The target is a glyoxalase-related protein domain-containing protein from Alphaproteobacteria.

Target sequence: MNIPSILELKTRAKRLRTELNKQGQTINHSGSLELIAREFGMKDWNTLFAAAGNKPPSFFVGQKVVGEYLGQAFTATVYGLKHINNKSSGYNRITLNFEEAVDVVTFESFSAFRKRVSATIYDSGNSPQRTSNGKPQLTVRPA

Starting antibody Fv, numbered sequentially along each chain: VH: QVQLVQSGAEVKKPGASVKVSCKAFGYTSIRHPIHWVRQAPGQGLEWVGWIIIYNGYTNYAQKFQGRVTMTRDTSISTAYMELSRLRSDDTAVYYCARPEGHVKALVIWGQGTMVTVSS VL: DIQMTQSPSSVSASVGDRVTIACRASESVIDDLNWYQQRPGKAPQLLIYAASNLQSGVPSRFSGSGSGTDFTLTINSLQPEDFATYYCQQDLDIQWTFGGGTKLEIK

The two are predicted to dock like this:
Amino acid sequence: MNIPSILELKTRAKRLRTELNKQGQTINHSGSLELIAREFGMKDWNTLFAAAGNKPPSFFVGQKVVGEYLGQAFTATVYGLKHINNKSSGYNRITLNFEEAVDVVTFESFSAFRKRVSATIYDSGNSPQRTSNGKPQLTVRPA
Amino acid sequence: QVQLVQSGAEVKKPGASVKVSCKAFGYTSIRHPIHWVRQAPGQGLEWVGWIIIYNGYTNYAQKFQGRVTMTRDTSISTAYMELSRLRSDDTAVYYCARPEGHVKALVIWGQGTMVTVSS
Amino acid sequence: DIQMTQSPSSVSASVGDRVTIACRASESVIDDLNWYQQRPGKAPQLLIYAASNLQSGVPSRFSGSGSGTDFTLTINSLQPEDFATYYCQQDLDIQWTFGGGTKLEIK
């Protein structure tokens, strides 16, 4: 089942609402969500929401993403992505181009020129490796 | 010029722990991480991990996760690496190293600390 | 982890020779590939960073090339002080890895 994330579904609903209003068909926010639900074969938005709400984020090359790397917040573009799926788990090999270089020493040093990093992340967007405080070394989610 | 000076050689029995220090001298930035790299006799280099000095965040090589702890004391410009549950194949020279300037590769290296684990 | 494979494991050459050492990554590291020299009994020293950039103070007879998965260190006009072991290392991945090393023996 190819159900997009809730964020993607809401974006599609907003686009649909905008296009229908341009065509003279007035539709409100909830109506557009119900139309999106019918597009995916669901009886209503709550059903689609429930199905989508348990789905981990989808990633794709060129996507804008946010997260933390070694405790530093970032915005980035997915430069490379390779899904590695074994029977019981899914991973991604992800390469990020940071929009502002991540400074592992807090910024504005020229080590802020770390413009990219590769990592293994679970489908959840989290690296298996953790920092000394127990957080993932890298977290990634759609912007 | 920045220098990294490490603690002296250690001899340990299997099952023990060892803690190696790395003290920075000269002008130094606490903003650069300190990396640890080891080399068993006659073998190649192996990255152990790093610690970010100013906030203490660590990144360990997966092989050492659960056995290595890296810490620092910024008041004396010193980083530490502790390796627990030692076994004979942990016998190695342990180097600390750090980047310099805009280069993320390891520019400045300590002299190394020999750790011998023998039964 | 990204596996780094060096070849050859050792090489014998004469002063004045040109020596080429290869490094292959198990997946692309783009150009985030460094070369280190380690003389016997000494700590490693950085030679080349980001595939082809010569570190300050390193003689111009050293050069690096390549991108993606295949990289080369070249030493032109080998000198006696170049007797050492050479390591490649990638720093793109959050798990840094070294190659196995290439021992250069001077005849």

Every structure and binding outcome here is a prediction drawn from a modelled interface, not a measurement.

The first mutant carries H:Arg31Ile, H:Tyr57Asn and H:Thr58Tyr (H: and L: mark the heavy and light chains; unprefixed residues are the target's). Initially, H:Arg31 rests on Val105. H:Tyr57 contacts Leu70, Gly71 and Thr131 and hydrogen-bonds to Asn133, while H:Thr58 bonds to the Ser132 backbone. The calculation strongly disfavors this mutant. No reliable structure emerges to explain why, and the starting design remains the parent sequence.

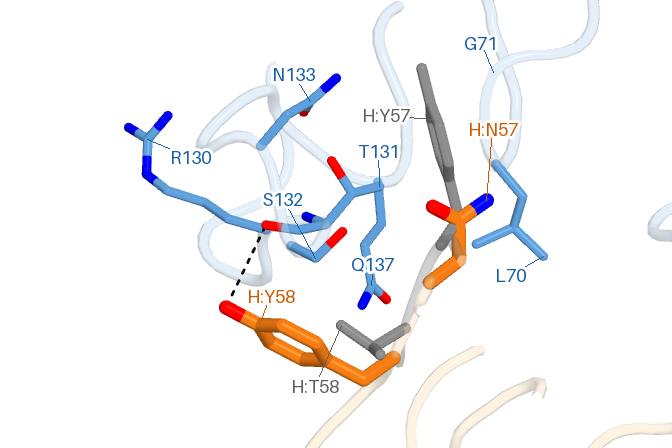
H:Thr58Tyr and H:Tyr57Asn near Leu70, Thr131 and Ser132, with old side chains gray, new ones orange and target residues blue. Each close-up shows one of several predicted models, with close polar atoms joined by dashes; the description keeps to bonds found in a majority of the models.

Next come H:Arg31Lys, L:Ile30Trp, L:Asp93Met and L:Ile94Leu. H:Arg31 touches Val105, L:Ile30 lies against Tyr79 and Arg116, L:Asp93 forms a salt bridge with Arg93, and L:Ile94 contacts Tyr69, Ser118 and Ala119. Predicted binding is much weaker. The model cannot place this mutant with confidence, but losing the charge opposite Arg93 may contribute.

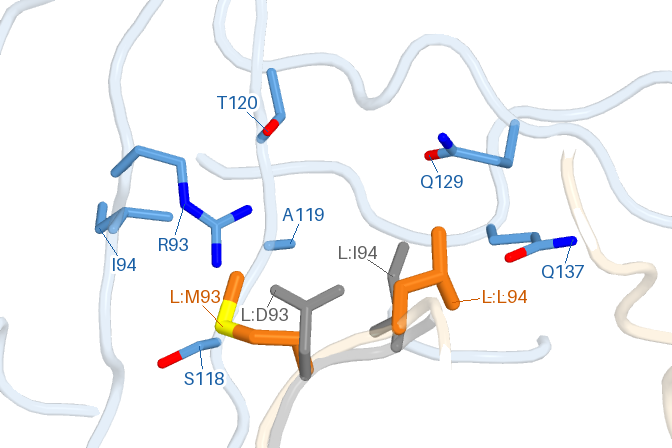
L:Ile94Leu and L:Asp93Met overlaid on the parent structure, near Arg93 and Ser118.

Another mutant combines H:Thr58Gln, H:Lys104Asp, L:Asp31Trp and L:Asp93Trp. H:Thr58 contacts Ser132 and H:Lys104 grazes Arg116, while L:Asp31 and L:Asp93 pair with Arg116 and Arg93, respectively. By the model, binding becomes far less likely. The geometry is uncertain, though bulky, neutral tryptophans are presumably poor replacements for two salt bridges.

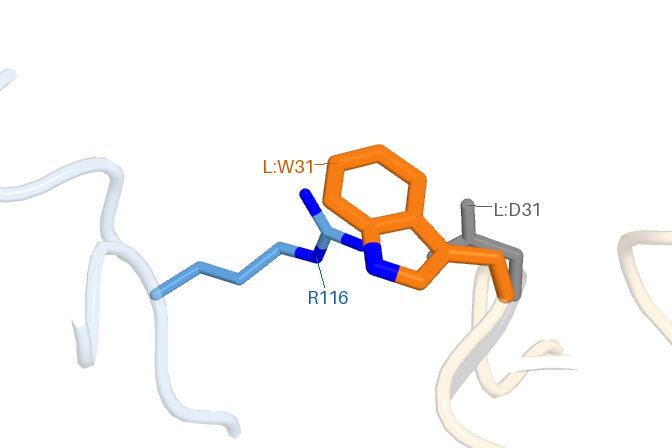
L:Asp31Trp overlaid on the parent structure beside Arg116.

H:Arg31Ile, H:His32Tyr and H:Pro33Leu in CDR-H1 are tried with H:Gly101Pro in CDR-H3. H:Arg31 leans on Val105, which H:His32 and H:Pro33 only brush, and H:Gly101 has no consistent partner. The modelled interface improves, making this the parent sequence.

H:Tyr32 now nestles against Val105, Phe107 and Phe110 and hydrogen-bonds to Ser109. H:Leu33 covers Val105 and H:Pro101 meets Phe110, while H:Ile31 makes no lasting contact. Among unchanged residues, H:Tyr54 gains Phe107 and L:Asp93 bonds to Ser118. Better burial of the target's hydrophobic loop is the likely benefit, although no single substitution can take the credit.

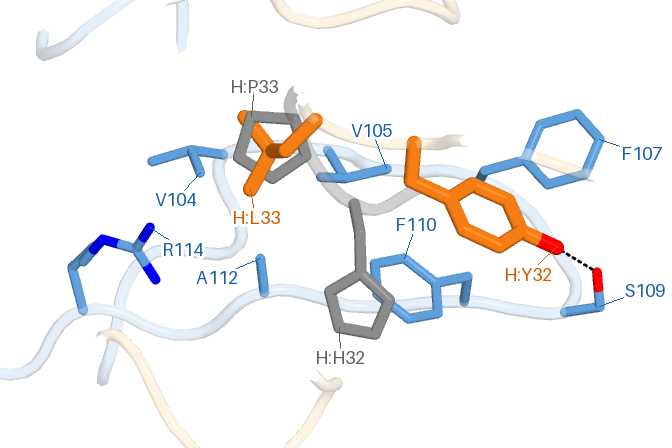
H:His32Tyr and H:Pro33Leu with Val105, Phe107, Ser109 and Phe110.

On this background, H:Leu33Val and H:Ile52Val shorten two side chains touching Val105, and H:Pro101Arg replaces a partner of Phe110. The modelled interaction gets weaker. The antibody shifts, both valines make only glancing contacts, H:Arg101 finds no stable partner, and H:Tyr32 loses Val105 and Phe110. Looser hydrophobic packing probably accounts for the decline.

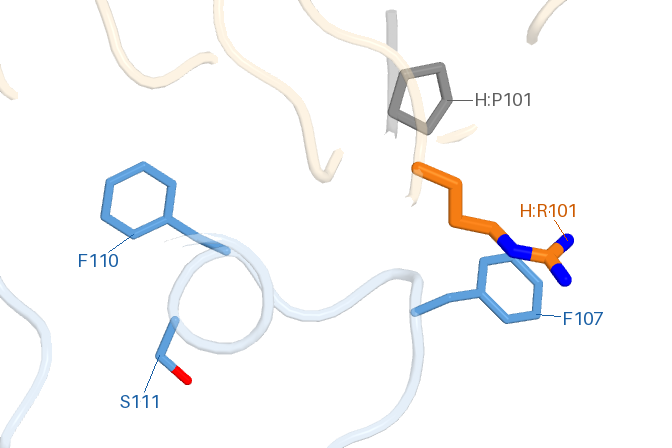
H:Pro101Arg with Phe107, Phe110 and Ser111.

The following mutant contains H:Gly56Ala, H:Thr58Ala, H:Pro101Thr and L:Leu92Phe. H:Gly56 and H:Thr58 hydrogen-bond to Ser132, and H:Pro101 touches Phe110. L:Leu92 fits against Thr95 and the strand from Arg116 to Ser118. This combination is predicted to bind much more weakly. Without a dependable structure, crowding of that strand by the rigid phenyl ring is only one possibility.

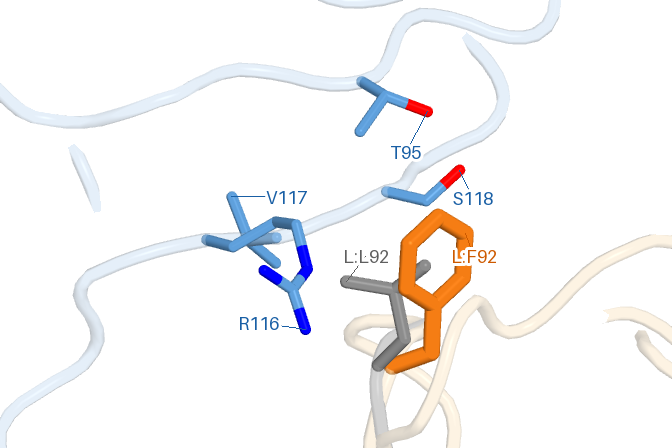
L:Leu92Phe with Thr95, Arg116, Val117 and Ser118.

L:Leu92Phe is then combined with H:Tyr32His, L:Asp32Asn and L:Gln55Ala. Besides the leucine on the strand, these replace the tyrosine bonded to Ser109, an aspartate paired with Arg116 and a glutamine with no regular contact. The modelled interface deteriorates sharply, leaving no trustworthy structure. Both mutants with L:Phe92 fare badly, but the lost charge or tyrosine could matter as much.

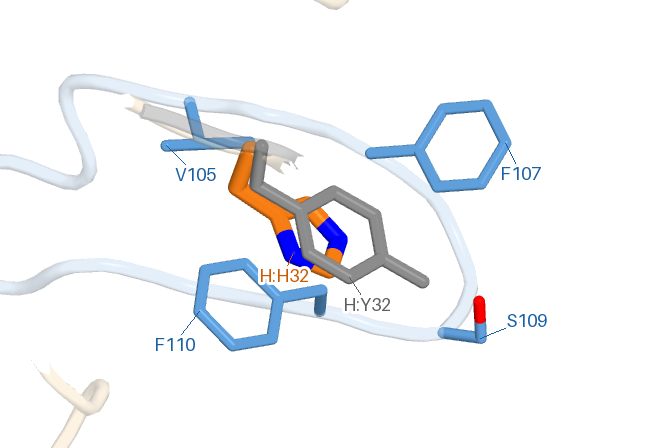
H:Tyr32His overlaid on the parent structure, near Phe107, Ser109 and Phe110.

H:Trp50Asp, H:Tyr54Ile, L:Glu27Gln and L:Ile94Tyr come together. H:Trp50 covers Leu70 and Val104, H:Tyr54 touches Phe107, L:Glu27 pairs with Arg93, and L:Ile94 sits among Tyr69, Ala119 and Gln129. The mutant is heavily disfavored by the calculation. Its placement is unresolved, but a carboxylate facing nonpolar residues and a missing salt bridge are both plausible costs.

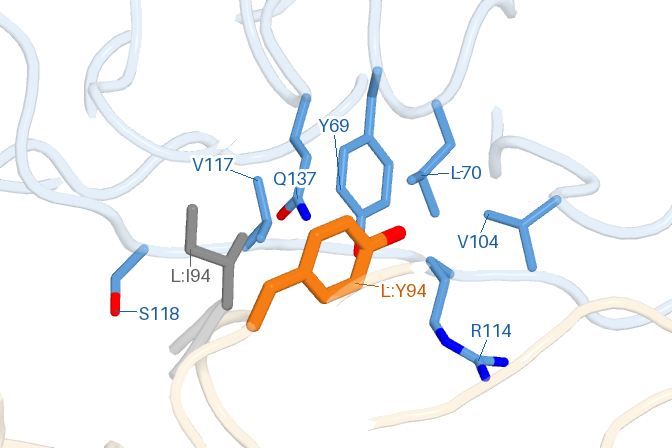
L:Ile94Tyr overlaid on the parent structure, near Tyr69, Val117 and Ser118.

The next substitutions are H:Tyr32Leu, H:Tyr57Arg and L:Ile94Leu. H:Tyr32 engages the hydrophobic loop and Ser109; H:Tyr57 contacts Leu70, Thr131 and Asn133; and L:Ile94 touches Tyr69, Ala119 and Gln129. Binding is predicted to weaken.

H:Leu32 keeps the nonpolar contacts but has no hydroxyl for Ser109. H:Arg57 bonds to the Leu70 backbone and retains Thr131, while L:Leu94 trades Gln129 for Val117. The missing Ser109 bond may be part of the cost.

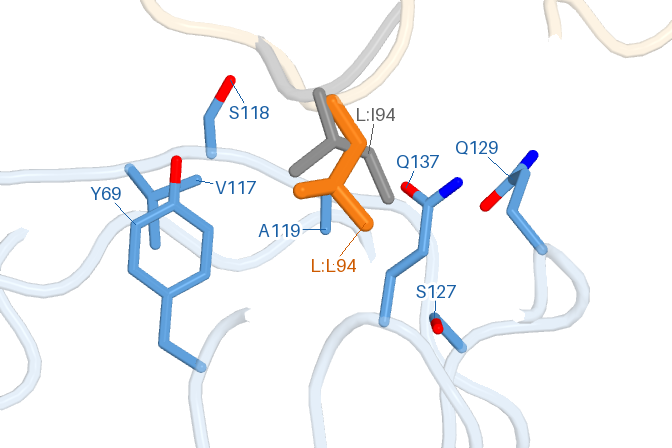
L:Ile94Leu with Tyr69, Val117, Ala119 and Gln129.

H:Thr58Ser, L:Asp32Asn and L:Gln95Asn follow. H:Thr58 contacts Ser132 and Gln137, L:Asp32 pairs with Arg116, and L:Gln95 rests on Gln129. The modelled interaction gets far weaker. The salt bridge gives way to a hydrogen bond, and H:Ser58 and L:Asn95 scarcely reach the target. The antibody also moves, drawing H:Tyr32 off Val105 and Phe110 while gaining contacts elsewhere. Several conservative changes can apparently add up to a large disturbance.

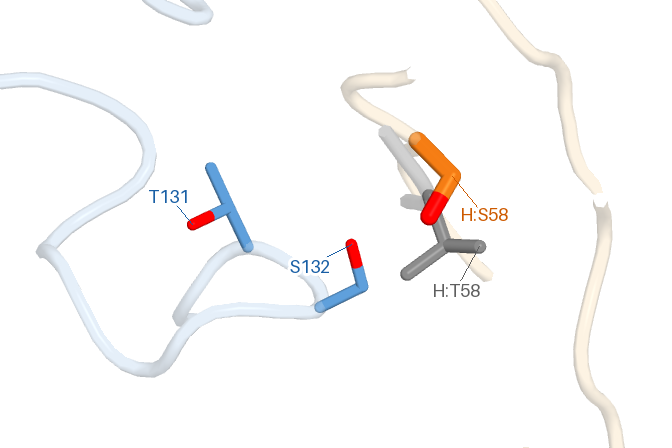
H:Thr58Ser beside Thr131 and Ser132.

A further mutant brings H:Trp50Phe, H:Tyr57Asn, H:Thr58Tyr and H:His102Arg. H:Trp50 lies on Leu70 and Val104, H:Tyr57 on Leu70, Thr131 and Asn133, and H:Thr58 on Ser132. H:His102 has no persistent contact in this parent. The calculation favors the mutant, and all four substitutions are carried forward.

H:Phe50 keeps Leu70, and H:Asn57 hydrogen-bonds to Ser132 and the Leu70 backbone. H:Tyr58 lies across Thr131 and Ser132 and bonds to Thr131 and Gln137, while H:Arg102 stays unengaged. This reorganized polar network may supply the gain. The same substitutions at H:57 and H:58 appear in the disfavored first mutant, so their value seems to depend on the surrounding sequence.

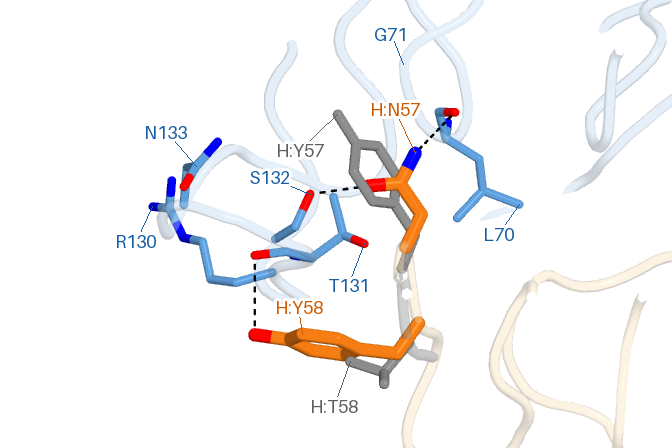
H:Thr58Tyr and H:Tyr57Asn with Leu70, Thr131, Ser132 and Asn133.

The new parent sequence receives H:Tyr54Ala, H:Gly56Leu and H:Pro101Ser. H:Tyr54 sits against Phe107 and H:Pro101 against Phe110, whereas H:Gly56 now only skims Ser132. This mutant is predicted to bind more tightly and becomes the parent sequence. All three new residues touch the target only lightly, though H:Asn57 gains packing against Leu70. The contacts do not readily explain the improvement.

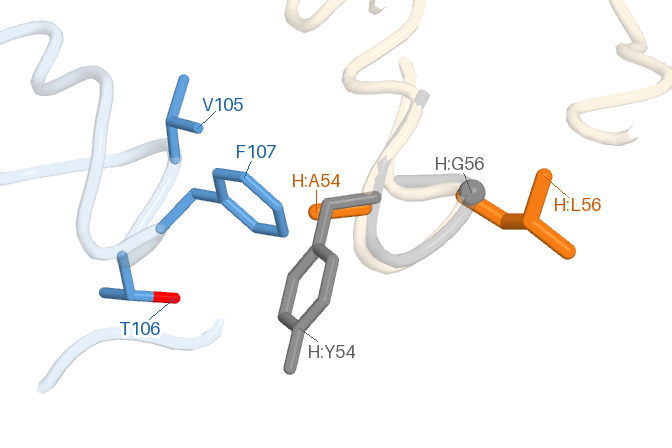
H:Tyr54Ala and H:Gly56Leu with Val105, Thr106 and Phe107.

H:Tyr32His, H:Leu56Gly and H:Tyr58Thr restore starting residues, accompanied by H:Ser101Lys. H:Tyr32 contacts Phe107, Ser109 and Phe110, H:Tyr58 engages Thr131, Ser132 and Gln137, and the other two make marginal contacts. By the model, this mutant is less likely to bind.

H:His32 still meets the hydrophobic loop but misses Ser109, and H:Lys101 stays peripheral. H:Gly56 and H:Thr58 bond to Ser132, but H:Asn57 no longer does, and the tyrosine's contacts with Thr131 disappear. Losing the two tyrosines is a reasonable explanation.

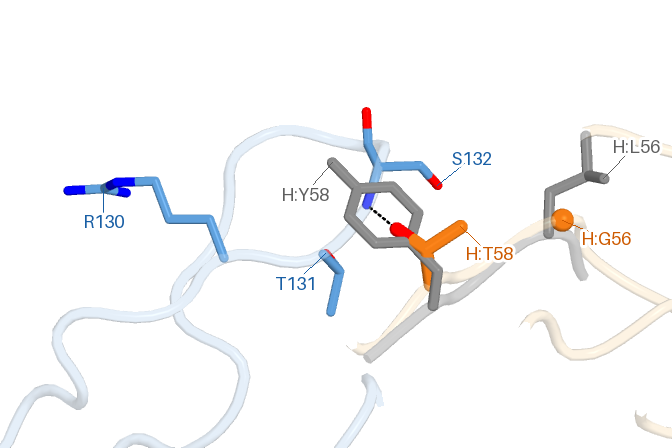
H:Tyr58Thr and H:Leu56Gly with Arg130, Thr131 and Ser132.

Then come H:Ile52Trp, H:Pro99Arg and L:Asp93Thr. H:Ile52 fits among Leu70, Val104 and Val105, H:Pro99 brushes Phe110, and L:Asp93 pairs with Arg93 and bonds to Ser118. The modelled interface deteriorates greatly. No convincing complex is found; tryptophan may overfill the isoleucine's space, and threonine cannot balance the charge of Arg93.

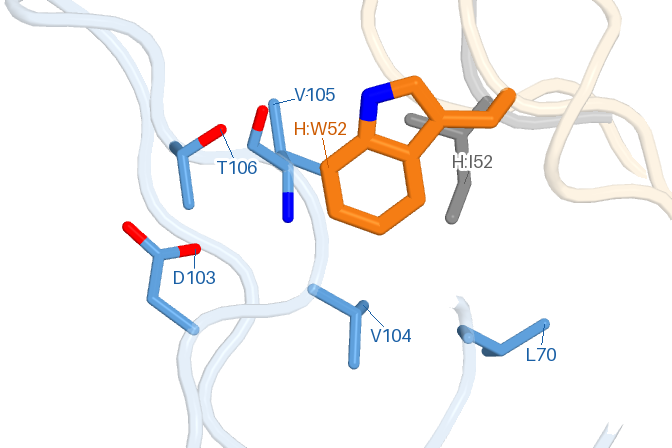
H:Ile52Trp overlaid on the parent structure, near Leu70, Val104 and Val105.

H:Tyr32Leu, H:Ile52Ser and L:Ile94Tyr replace, respectively, the partner of Ser109, the side chain amid Leu70, Val104 and Val105, and the one against Tyr69 and Ala119. Much weaker binding is predicted. The arrangement is uncertain, but serine could leave nonpolar surface uncovered, and tyrosine may be too large at L:94, consistent with its earlier appearance.

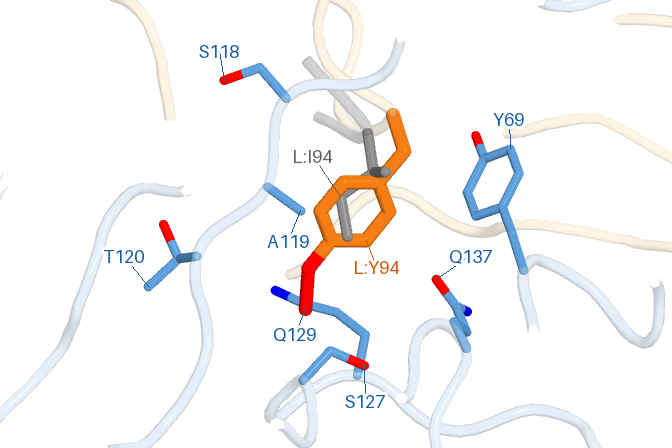
L:Ile94Tyr with Tyr69, Ser118, Ala119 and Gln129.

The best design overall, predicted to bind far more tightly than the start, carries H:Arg31Ile, H:His32Tyr, H:Pro33Leu, H:Trp50Phe, H:Tyr54Ala, H:Gly56Leu, H:Tyr57Asn, H:Thr58Tyr, H:Gly101Ser and H:His102Arg, with an unchanged light chain.

Final sequence: VH: QVQLVQSGAEVKKPGASVKVSCKAFGYTSIIYLIHWVRQAPGQGLEWVGFIIIANLNYNYAQKFQGRVTMTRDTSISTAYMELSRLRSDDTAVYYCARPESRVKALVIWGQGTMVTVSS VL: DIQMTQSPSSVSASVGDRVTIACRASESVIDDLNWYQQRPGKAPQLLIYAASNLQSGVPSRFSGSGSGTDFTLTINSLQPEDFATYYCQQDLDIQWTFGGGTKLEIK

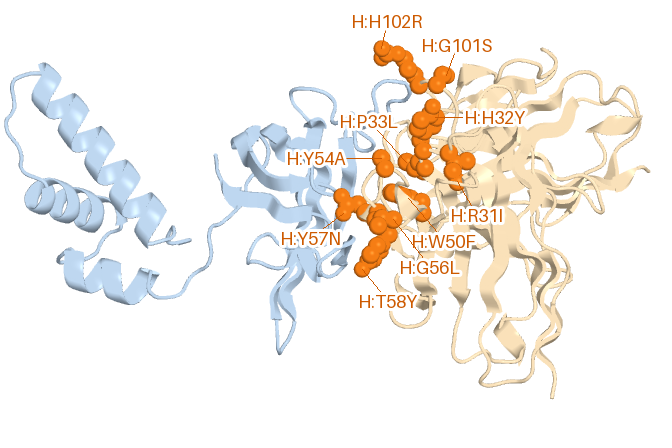
The whole final complex, with the target pale blue, the binder pale orange and side chains that differ from the start as orange spheres.

Against this target, the predictions favor an acidic light chain, with L:Glu27 and L:Asp93 facing Arg93, and L:Asp31 and L:Asp32 facing Arg116. They also favor branched aliphatic residues, L:Leu92 and L:Ile94, where the antibody backbone hydrogen-bonds to that of Ser118.

In the heavy chain, they favor H:Tyr32, which offers a ring to Phe107 and Phe110 and a hydrogen bond to Ser109. Nonpolar H:Leu33, H:Phe50 and H:Ile52 together cover Leu70, Val104 and Val105. In that setting, a small amide at H:57 and a tyrosine at H:58 suit the polar surface around Thr131 and Ser132, while H:54 and H:101 can be small.

The calculation disfavors mutants that neutralize the light-chain acids, put aromatic rings at L:92 or L:94, resize H:Ile52 or replace H:Tyr32. Because the substitutions come in groups, each of these preferences remains an inference.